# Reading a minibinder's interface with HPr

A serine at the head of a leucine-rich helix is the landmark of this site on the target, the phosphocarrier protein HPr from Paenibacillus. Beside it runs a strand whose backbone is open to pairing with a 91-residue minibinder. All structures and binding outcomes here come from computation, not experiment.

Target sequence: MRVHDITVPKHLNSLDLQELSRHASKFSSNVTIRYDQENSHQVEVDVKSLLGMLLMPIEEGTHITIVTKGSDEKEAIDSICDFFIN

Starting binder: SRKEKIKKFLNALARIAEENGFKVEWEDEATLLVKFPNGVLIIKAEPDKEKEKEDPDRFKIILSKEVEGEEELAQLPKVQELLKKLKKKIN

Folding the sequences together gives this model.
Amino acid sequence: MRVHDITVPKHLNSLDLQELSRHASKFSSNVTIRYDQENSHQVEVDVKSLLGMLLMPIEEGTHITIVTKGSDEKEAIDSICDFFIN
Amino acid sequence: SRKEKIKKFLNALARIAEENGFKVEWEDEATLLVKFPNGVLIIKAEPDKEKEKEDPDRFKIILSKEVEGEEELAQLPKVQELLKKLKKKIN
Repeated sequence: MRVHDITVPKHLNSLDLQELSRHASKFSSNVTIRYDQENSHQVEVDVKSLLGMLLMPIEEGTHITIVTKGSDEKEAIDSICDFFIN
Repeated sequence: SRKEKIKKFLNALARIAEENGFKVEWEDEATLLVKFPNGVLIIKAEPDKEKEKEDPDRFKIILSKEVEGEEELAQLPKVQELLKKLKKKIN
């Protein structure tokens, strides 16, 4: 299992999220994003689910945790993190 | 209690889906399925074990799918409106 915390550097629109979901789907690993909603509850989204991804409030400054688990988990987490940074 | 908070939260999401013309099913007491023509959005609630000591009522919401063709679904105006409303309630 690989875990990486990031602060979202810029807003992602629906096309960005669609491309991210397509990209994540190339890996066999499970890919999830976790974030907290203010002392209410945590949200965990399957990145391979476009509908789930579209429910995220991805804005500049949002703290998220990326988690990958599977045979290609190292490649997956590096690739997904690069999507947010670049 | 956490069980009551989860029930209230998921029931609110179910009402939003039904009011917008989408059918829902319950896989169990903590798993709501929002049905689309070619798929299902899965909304599951579980205990937040990492924060349980600090707040025993805290839960987490897991968003996943059982579907292909999500890109086509996401283009439908009715689906986009539903997702907007769900997004507000979840976040």

At the start, the binder's fourth strand pairs with HPr Gln42, Glu44 and Asp46. Its second helix meets the landmark, HPr Ser49, and its third lies against HPr Leu54 and Leu55. Every mutation is in the binder, and each mutant is built from, and compared with, the best design so far.

## The loops and the rim

Asp48Tyr + Lys51Arg changes two loop residues near HPr Asp36: the aspartate puts a like charge beside it, and the lysine grazes it. Predicted affinity is about the same, and the starting design stays. Tyr48 rests against HPr Gln42, while Arg51 finds no lasting partner. The repulsion may have cost little in a solvent-exposed loop.

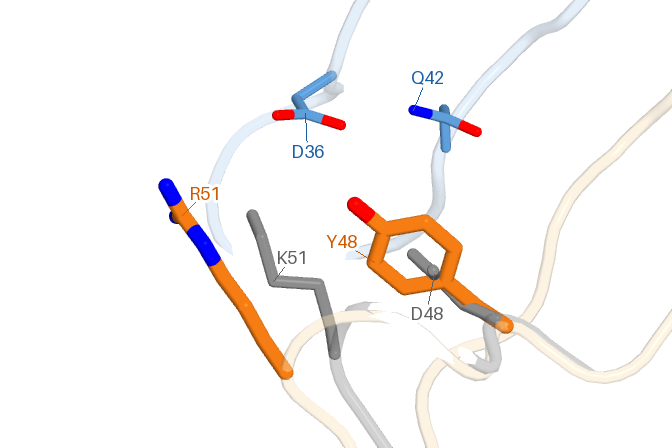
Asp48Tyr + Lys51Arg near HPr Asp36 and Gln42, with old side chains gray, new ones orange and target residues blue. These views use one predicted model apiece and draw its polar contacts as dashes; only those that persist from model to model count as bonds in the text.

Ser64Arg + Asn91Phe replaces a fourth-strand serine that brushes HPr Asp46 and Ser49, and the terminal asparagine, which hydrogen-bonds to HPr Tyr35, Gln37 and the Leu55 backbone. Predicted affinity decreases. Arg64 lies against HPr Asp46, and Phe91 touches HPr Tyr35, Val43 and Leu55 through Pro57 without the old hydrogen bonds. Binder Phe59 also loses its backbone pairing with HPr Gln42. The added nonpolar contact may not repay these losses.

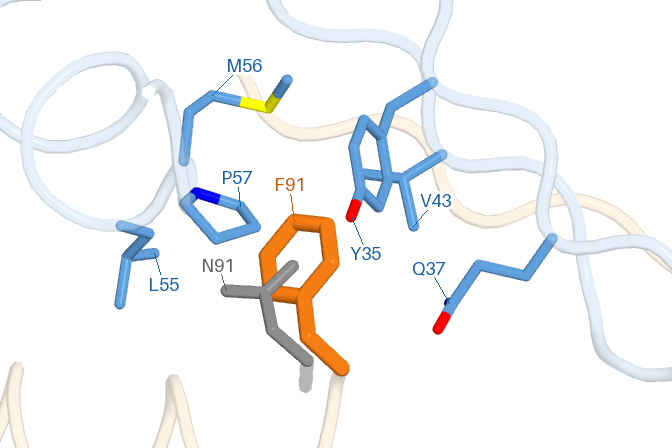
Asn91Phe among HPr Tyr35, Gln37, Val43, Leu55 and Pro57.

In Arg58Tyr + Glu71Tyr, the original loop arginine forms a salt bridge with HPr Asp36, and the second-helix glutamate forms one with HPr Arg22. The result is a decrease in predicted affinity. Tyr58 hydrogen-bonds to HPr Asp36 and nearby backbone, and Tyr71 leans on HPr Gln18, Arg22 and Leu50. Both rings find partners, but neutral side chains probably substitute poorly for complementary charges.

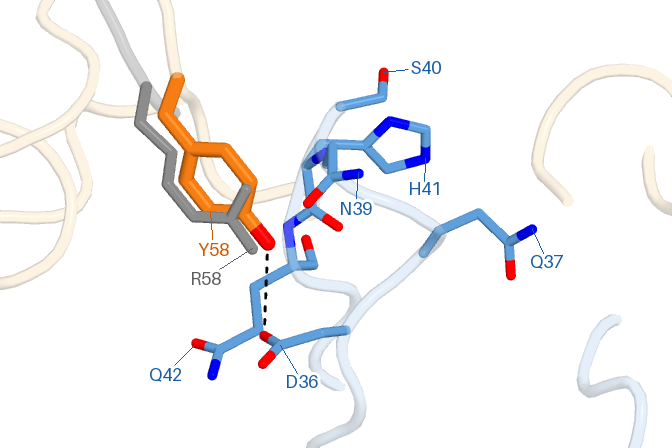
Arg58Tyr beside HPr Asp36 and Asn39 through Gln42.

Phe36Glu + Lys87Ser alters a second-strand ring that touches HPr Leu51 and a third-helix lysine that reaches HPr Leu55, Pro57 and the Met56 backbone. Predicted affinity holds roughly steady, and neither mutation is kept. Neither new residue stays in contact with the target, which suggests that the old contacts are dispensable.

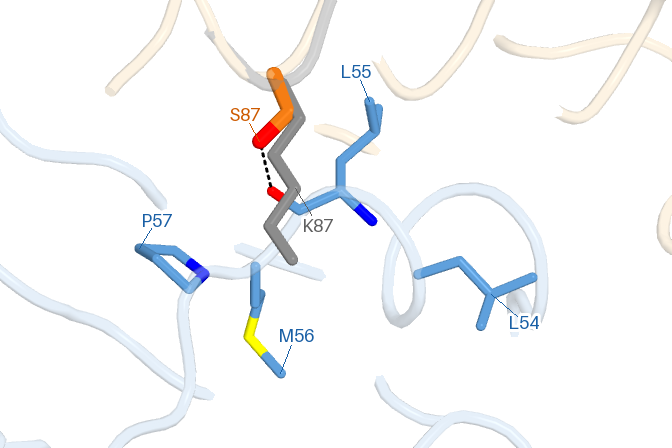
Lys87Ser beside HPr Leu54 through Pro57.

## The paired strand and its flanking helices

Val40Phe + Ser64Thr combines a third-strand position that has no stable target contact with the serine that skims HPr Asp46 and Ser49. Predicted affinity increases, making this the best design so far. Thr64 sits against HPr Asp46 and hydrogen-bonds to it, while Phe40 stays off the target. Threonine keeps a hydroxyl and its branched shape favors strands, so it is a plausible cause, though Phe40 could help through the binder's fold.

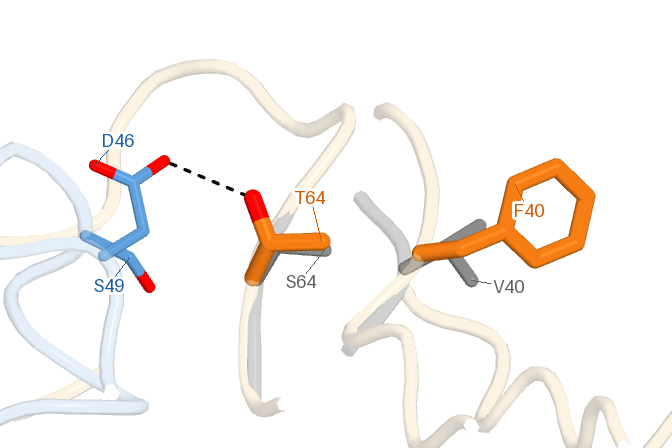
Val40Phe + Ser64Thr, shown with HPr Asp46 and Ser49.

Leu63Tyr + Gln75Leu changes a fourth-strand leucine nestled against HPr Val43, Val45 and Leu55, and a second-helix glutamine that grazes HPr Gln18. Predicted affinity decreases sharply. Tyr63 keeps the same neighbors and backbone pairing, Leu75 has no lasting contact, and binder Thr64 loses its packing against HPr Asp46. The contacts change little for so large a drop, but a bulky, polar-tipped ring may fit this aliphatic patch badly.

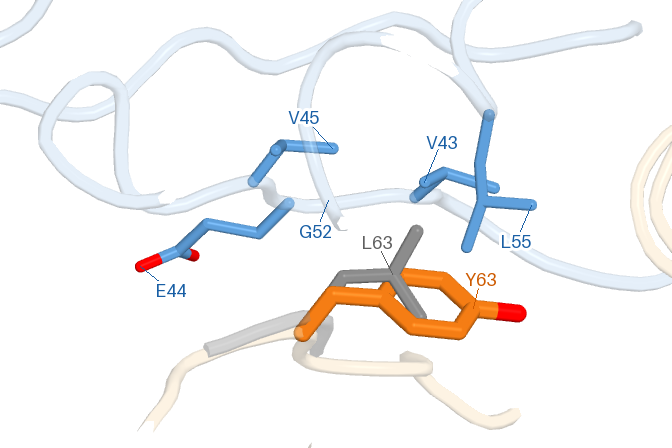
Leu63Tyr against HPr Val43, Val45 and Leu55.

Gln75Asn + Ile90Trp shortens the same glutamine and replaces a third-helix isoleucine whose backbone hydrogen-bonds to HPr His41. A large decrease in predicted affinity follows. Asn75 still only brushes HPr Gln18. Trp90 bonds to HPr Tyr35 and touches HPr Val43 and Pro57, while binder Asn91 loses its hold on HPr Tyr35, Leu55 and Pro57. The indole seems to displace its own neighbor.

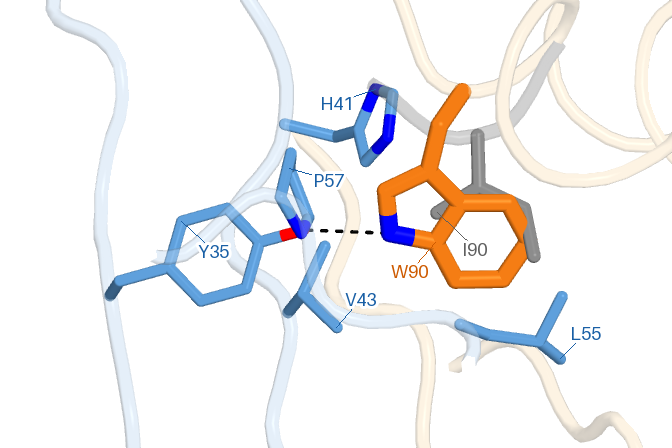
Ile90Trp among HPr Tyr35, His41, Val43 and Pro57.

Glu71Arg + Leu83Trp exchanges the glutamate paired with HPr Arg22 and a third-helix leucine lying on HPr Leu54 and Leu55. Predicted affinity decreases. Trp83 retains those neighbors and adds packing and a hydrogen bond at HPr Leu51, but Arg71 brings positive charge close to HPr Arg22. Repulsion is the simplest explanation, although the tryptophan's bulk may contribute.

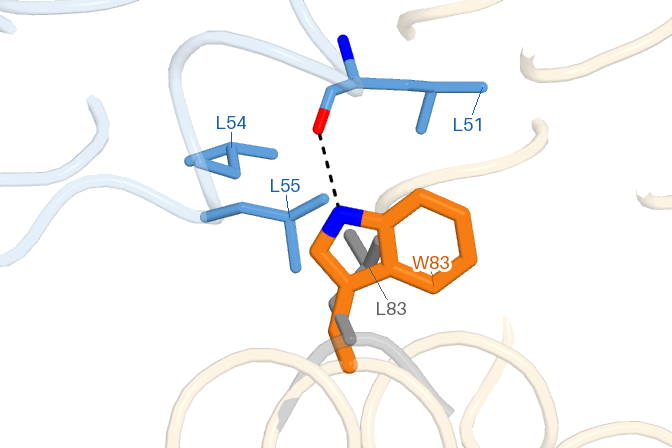
Leu83Trp against HPr Leu51, Leu54 and Leu55.

Leu41Lys + Asn91Asp changes a third-strand leucine at the fringe of HPr Leu51, Gly52 and Leu55, and the asparagine bonded to HPr Tyr35 and the Leu55 backbone. Here predicted affinity decreases. Lys41 hydrogen-bonds to HPr Ser49, and Asp91 trades those earlier bonds for one to HPr Gln37. An aspartate side chain cannot donate a hydrogen bond to a backbone carbonyl as asparagine can, and a lysine near leucines may also be costly.

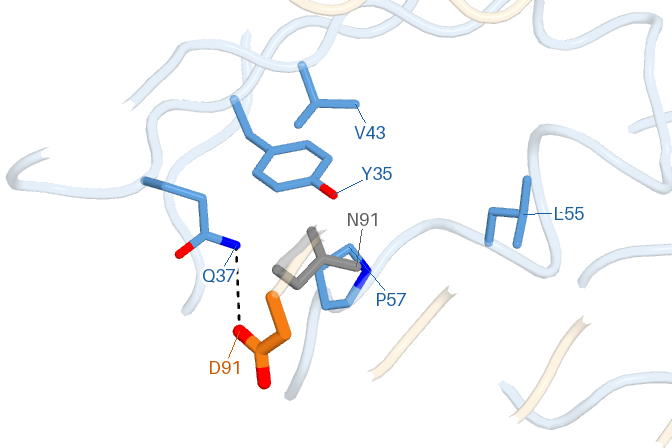
Asn91Asp with HPr Tyr35, Gln37, Leu55 and Pro57.

## The outskirts of the site

Lys53Gly + Gln75Lys involves a loop lysine with no regular target partner and the glutamine at the edge of HPr Gln18. Predicted affinity is essentially unchanged, and the mutant is set aside. Neither new residue settles on the target, consistent with both positions being peripheral.

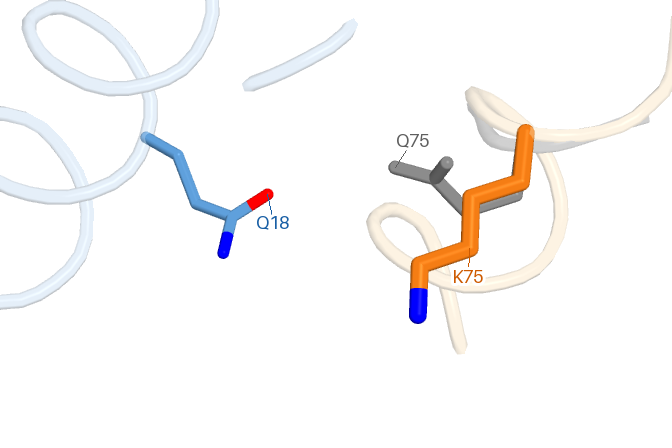
Gln75Lys, shown with HPr Gln18.

Phe9Met + Val67Leu replaces a first-helix ring resting on HPr His41 and a fourth-strand valine without sustained target contact. Predicted affinity increases, and both mutations join the best design so far. Met9 only grazes HPr His41, Leu67 just reaches HPr Leu51, and binder Leu83 now touches that leucine too. Binder Asp48 also no longer sits close to HPr Asp36. A subtle repacking may be responsible, but these contacts do not clearly explain the gain.

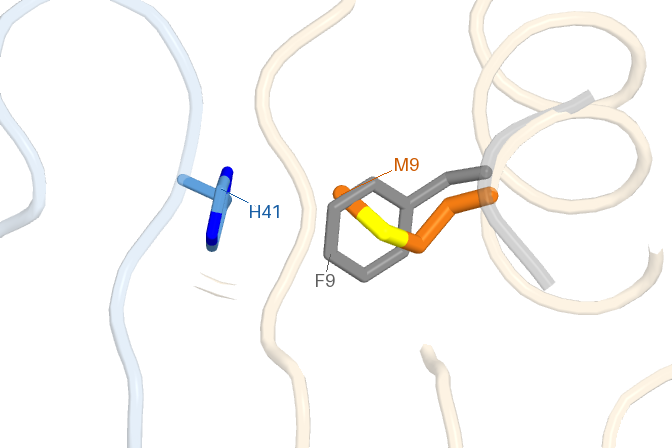
Phe9Met beside HPr His41.

## Along the target's edge strand

Phe59Leu + Leu63Phe swaps residue types along the fourth strand, where the phenylalanine touches HPr His41 and the leucine meets HPr Val43, Val45 and Leu55. The swap decreases predicted affinity. Both new residues keep those partners and the strand pairing, but binder Ile90 and Asn91 lose hydrogen bonds to the target. A larger residue at 63 might shift the interface enough to loosen the binder's tail.

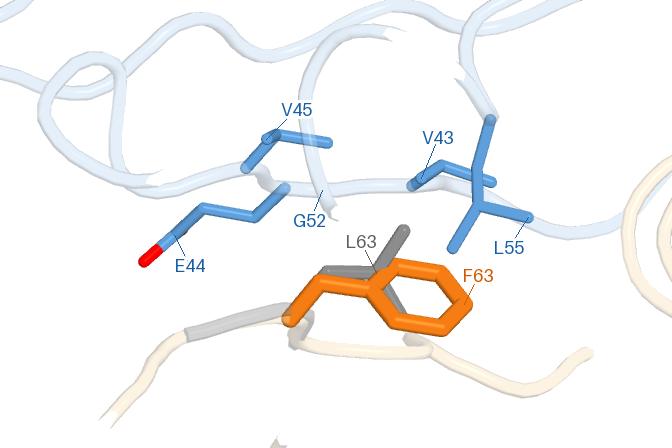
Leu63Phe, from Phe59Leu + Leu63Phe, with HPr Val43, Val45 and Leu55.

Leu63Phe + Leu67Ile changes that same leucine on the valine patch, along with the one skimming HPr Leu51. Predicted affinity decreases steeply. Phe63 keeps the leucine's partners, and Ile67 still makes only glancing contact. The ring may crowd the patch, but the contacts leave the size of the loss unexplained.

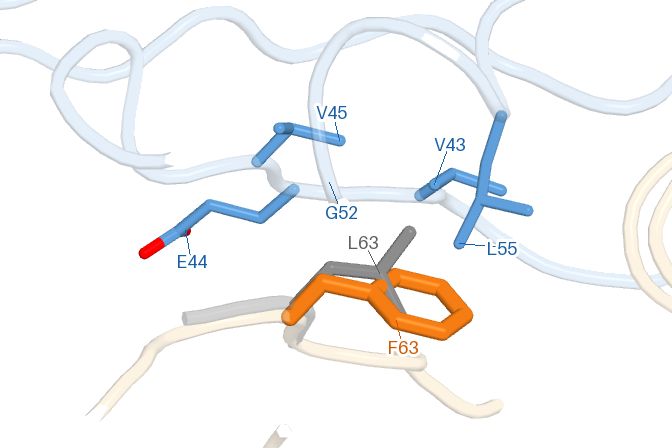
Leu63Phe, from Leu63Phe + Leu67Ile, near HPr Val43, Val45, Gly52 and Leu55.

## The target's helices and their surroundings

Glu70Gln + Glu71His alters neighboring second-helix glutamates. Glu70 hydrogen-bonds to HPr Ser49 and the backbone of HPr Leu50 and Leu51, while Glu71 pairs with HPr Arg22. Predicted affinity decreases. Gln70 bonds to the backbone of HPr Lys48 and Leu50 but gives up the other hydrogen bonds, and His71 touches HPr Arg22 without a salt bridge. A carboxylate suits the free backbone NH groups at a helix's start, so either lost charge could matter.

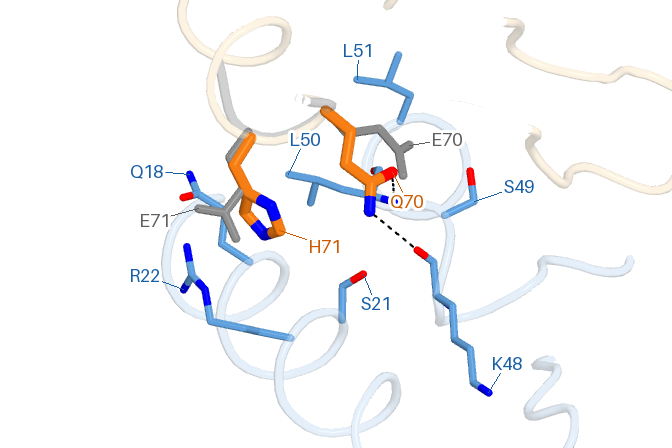
Glu70Gln + Glu71His with HPr Gln18, Arg22 and Lys48 through Leu51.

Glu71Thr + Ala74Asp changes the partner of HPr Arg22 and a second-helix alanine lightly touching HPr Leu50, Leu51 and Leu54. The decrease in predicted affinity is large. Thr71 loses steady contact, Asp74 hydrogen-bonds to HPr Gln18, and binder Glu70 loses its bonds to HPr Ser49 and Leu50. An acid beside the leucines may unsettle this helix, compounding the missing salt bridge.

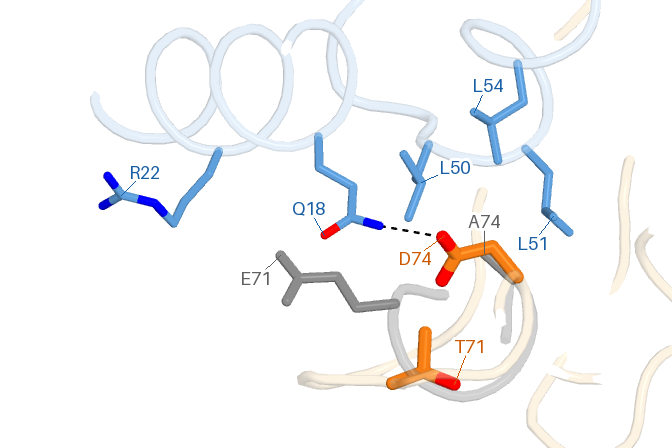
Glu71Thr + Ala74Asp near HPr Gln18, Arg22, Leu50, Leu51 and Leu54.

Arg58Lys + Leu63Phe replaces the arginine paired with HPr Asp36 and the leucine touching HPr Val43, Val45 and Leu55. Predicted affinity decreases. Lys58 contacts HPr Ser40 and His41 but forms no salt bridge despite its charge, and Phe63 retains the usual neighbors. The lost bridge, the ring's shape or both could be responsible.

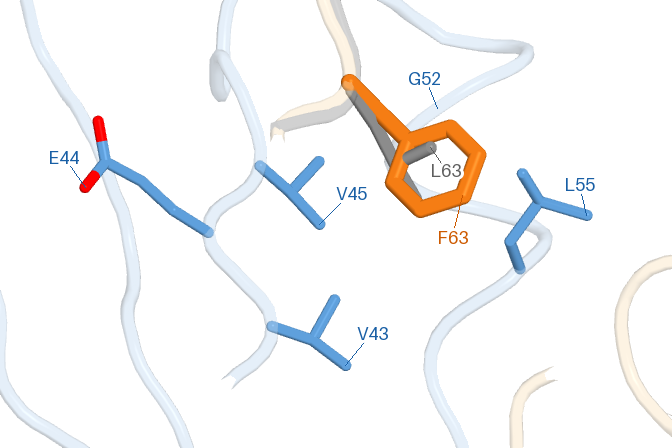
Leu63Phe, from Arg58Lys + Leu63Phe, beside HPr Val43, Val45 and Leu55.

Leu41Met + Leu67Phe changes two strand leucines that both brush HPr Leu51. This pair decreases predicted affinity. Met41 now lies against HPr Leu51 and Leu55, and Phe67 against HPr Leu51. The added contact does not account for the loss, which might reflect strain within the binder.

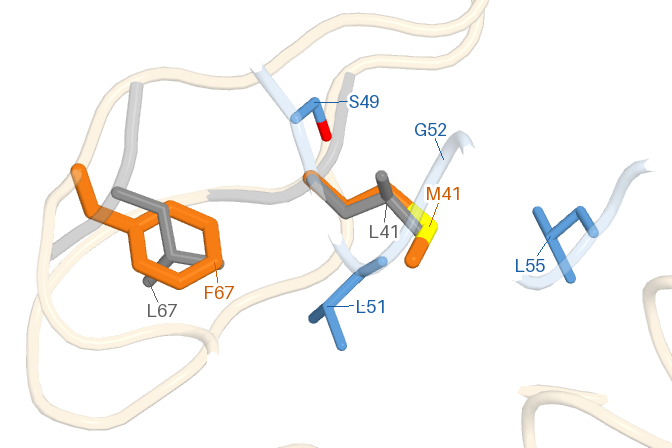
Leu41Met + Leu67Phe with HPr Ser49, Leu51, Gly52 and Leu55.

## The whole interface

The best design overall carries Phe9Met + Val40Phe + Ser64Thr + Val67Leu. Its predicted affinity is far higher than the starting design's, and its interface is modelled with confidence.

Final binder: SRKEKIKKMLNALARIAEENGFKVEWEDEATLLVKFPNGFLIIKAEPDKEKEKEDPDRFKIILTKELEGEEELAQLPKVQELLKKLKKKIN

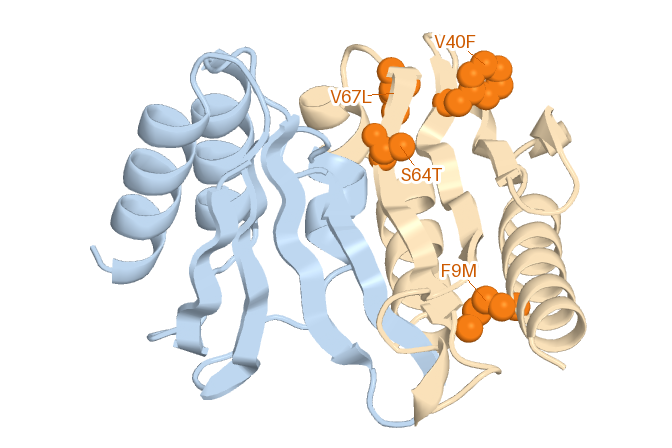
The final complex, with HPr pale blue, the binder pale orange and side chains that differ from the start as orange spheres.

Because mutations came in pairs, preferences at single positions remain inferences. The predictions favor a binder strand whose residues 59, 61 and 63 pair with the backbone of HPr Gln42, Glu44 and Asp46. On that strand they favor leucine at 63 for the valine patch and threonine at 64 for HPr Asp46. Threonine's gain came together with Phe40, and Met9 and Leu67 are likewise favored as a pair.

Around the strand, the predictions favor specific polar partners: binder Glu70 at the helix start by HPr Ser49, Glu71 opposite HPr Arg22, Arg58 opposite HPr Asp36, and the Asn91 amide between HPr Tyr35 and the Leu55 backbone. They disfavor aromatic rings at binder position 63, tryptophan at 90, new charges beside the target's leucines, and trading salt bridges or hydrogen bonds for extra bulk.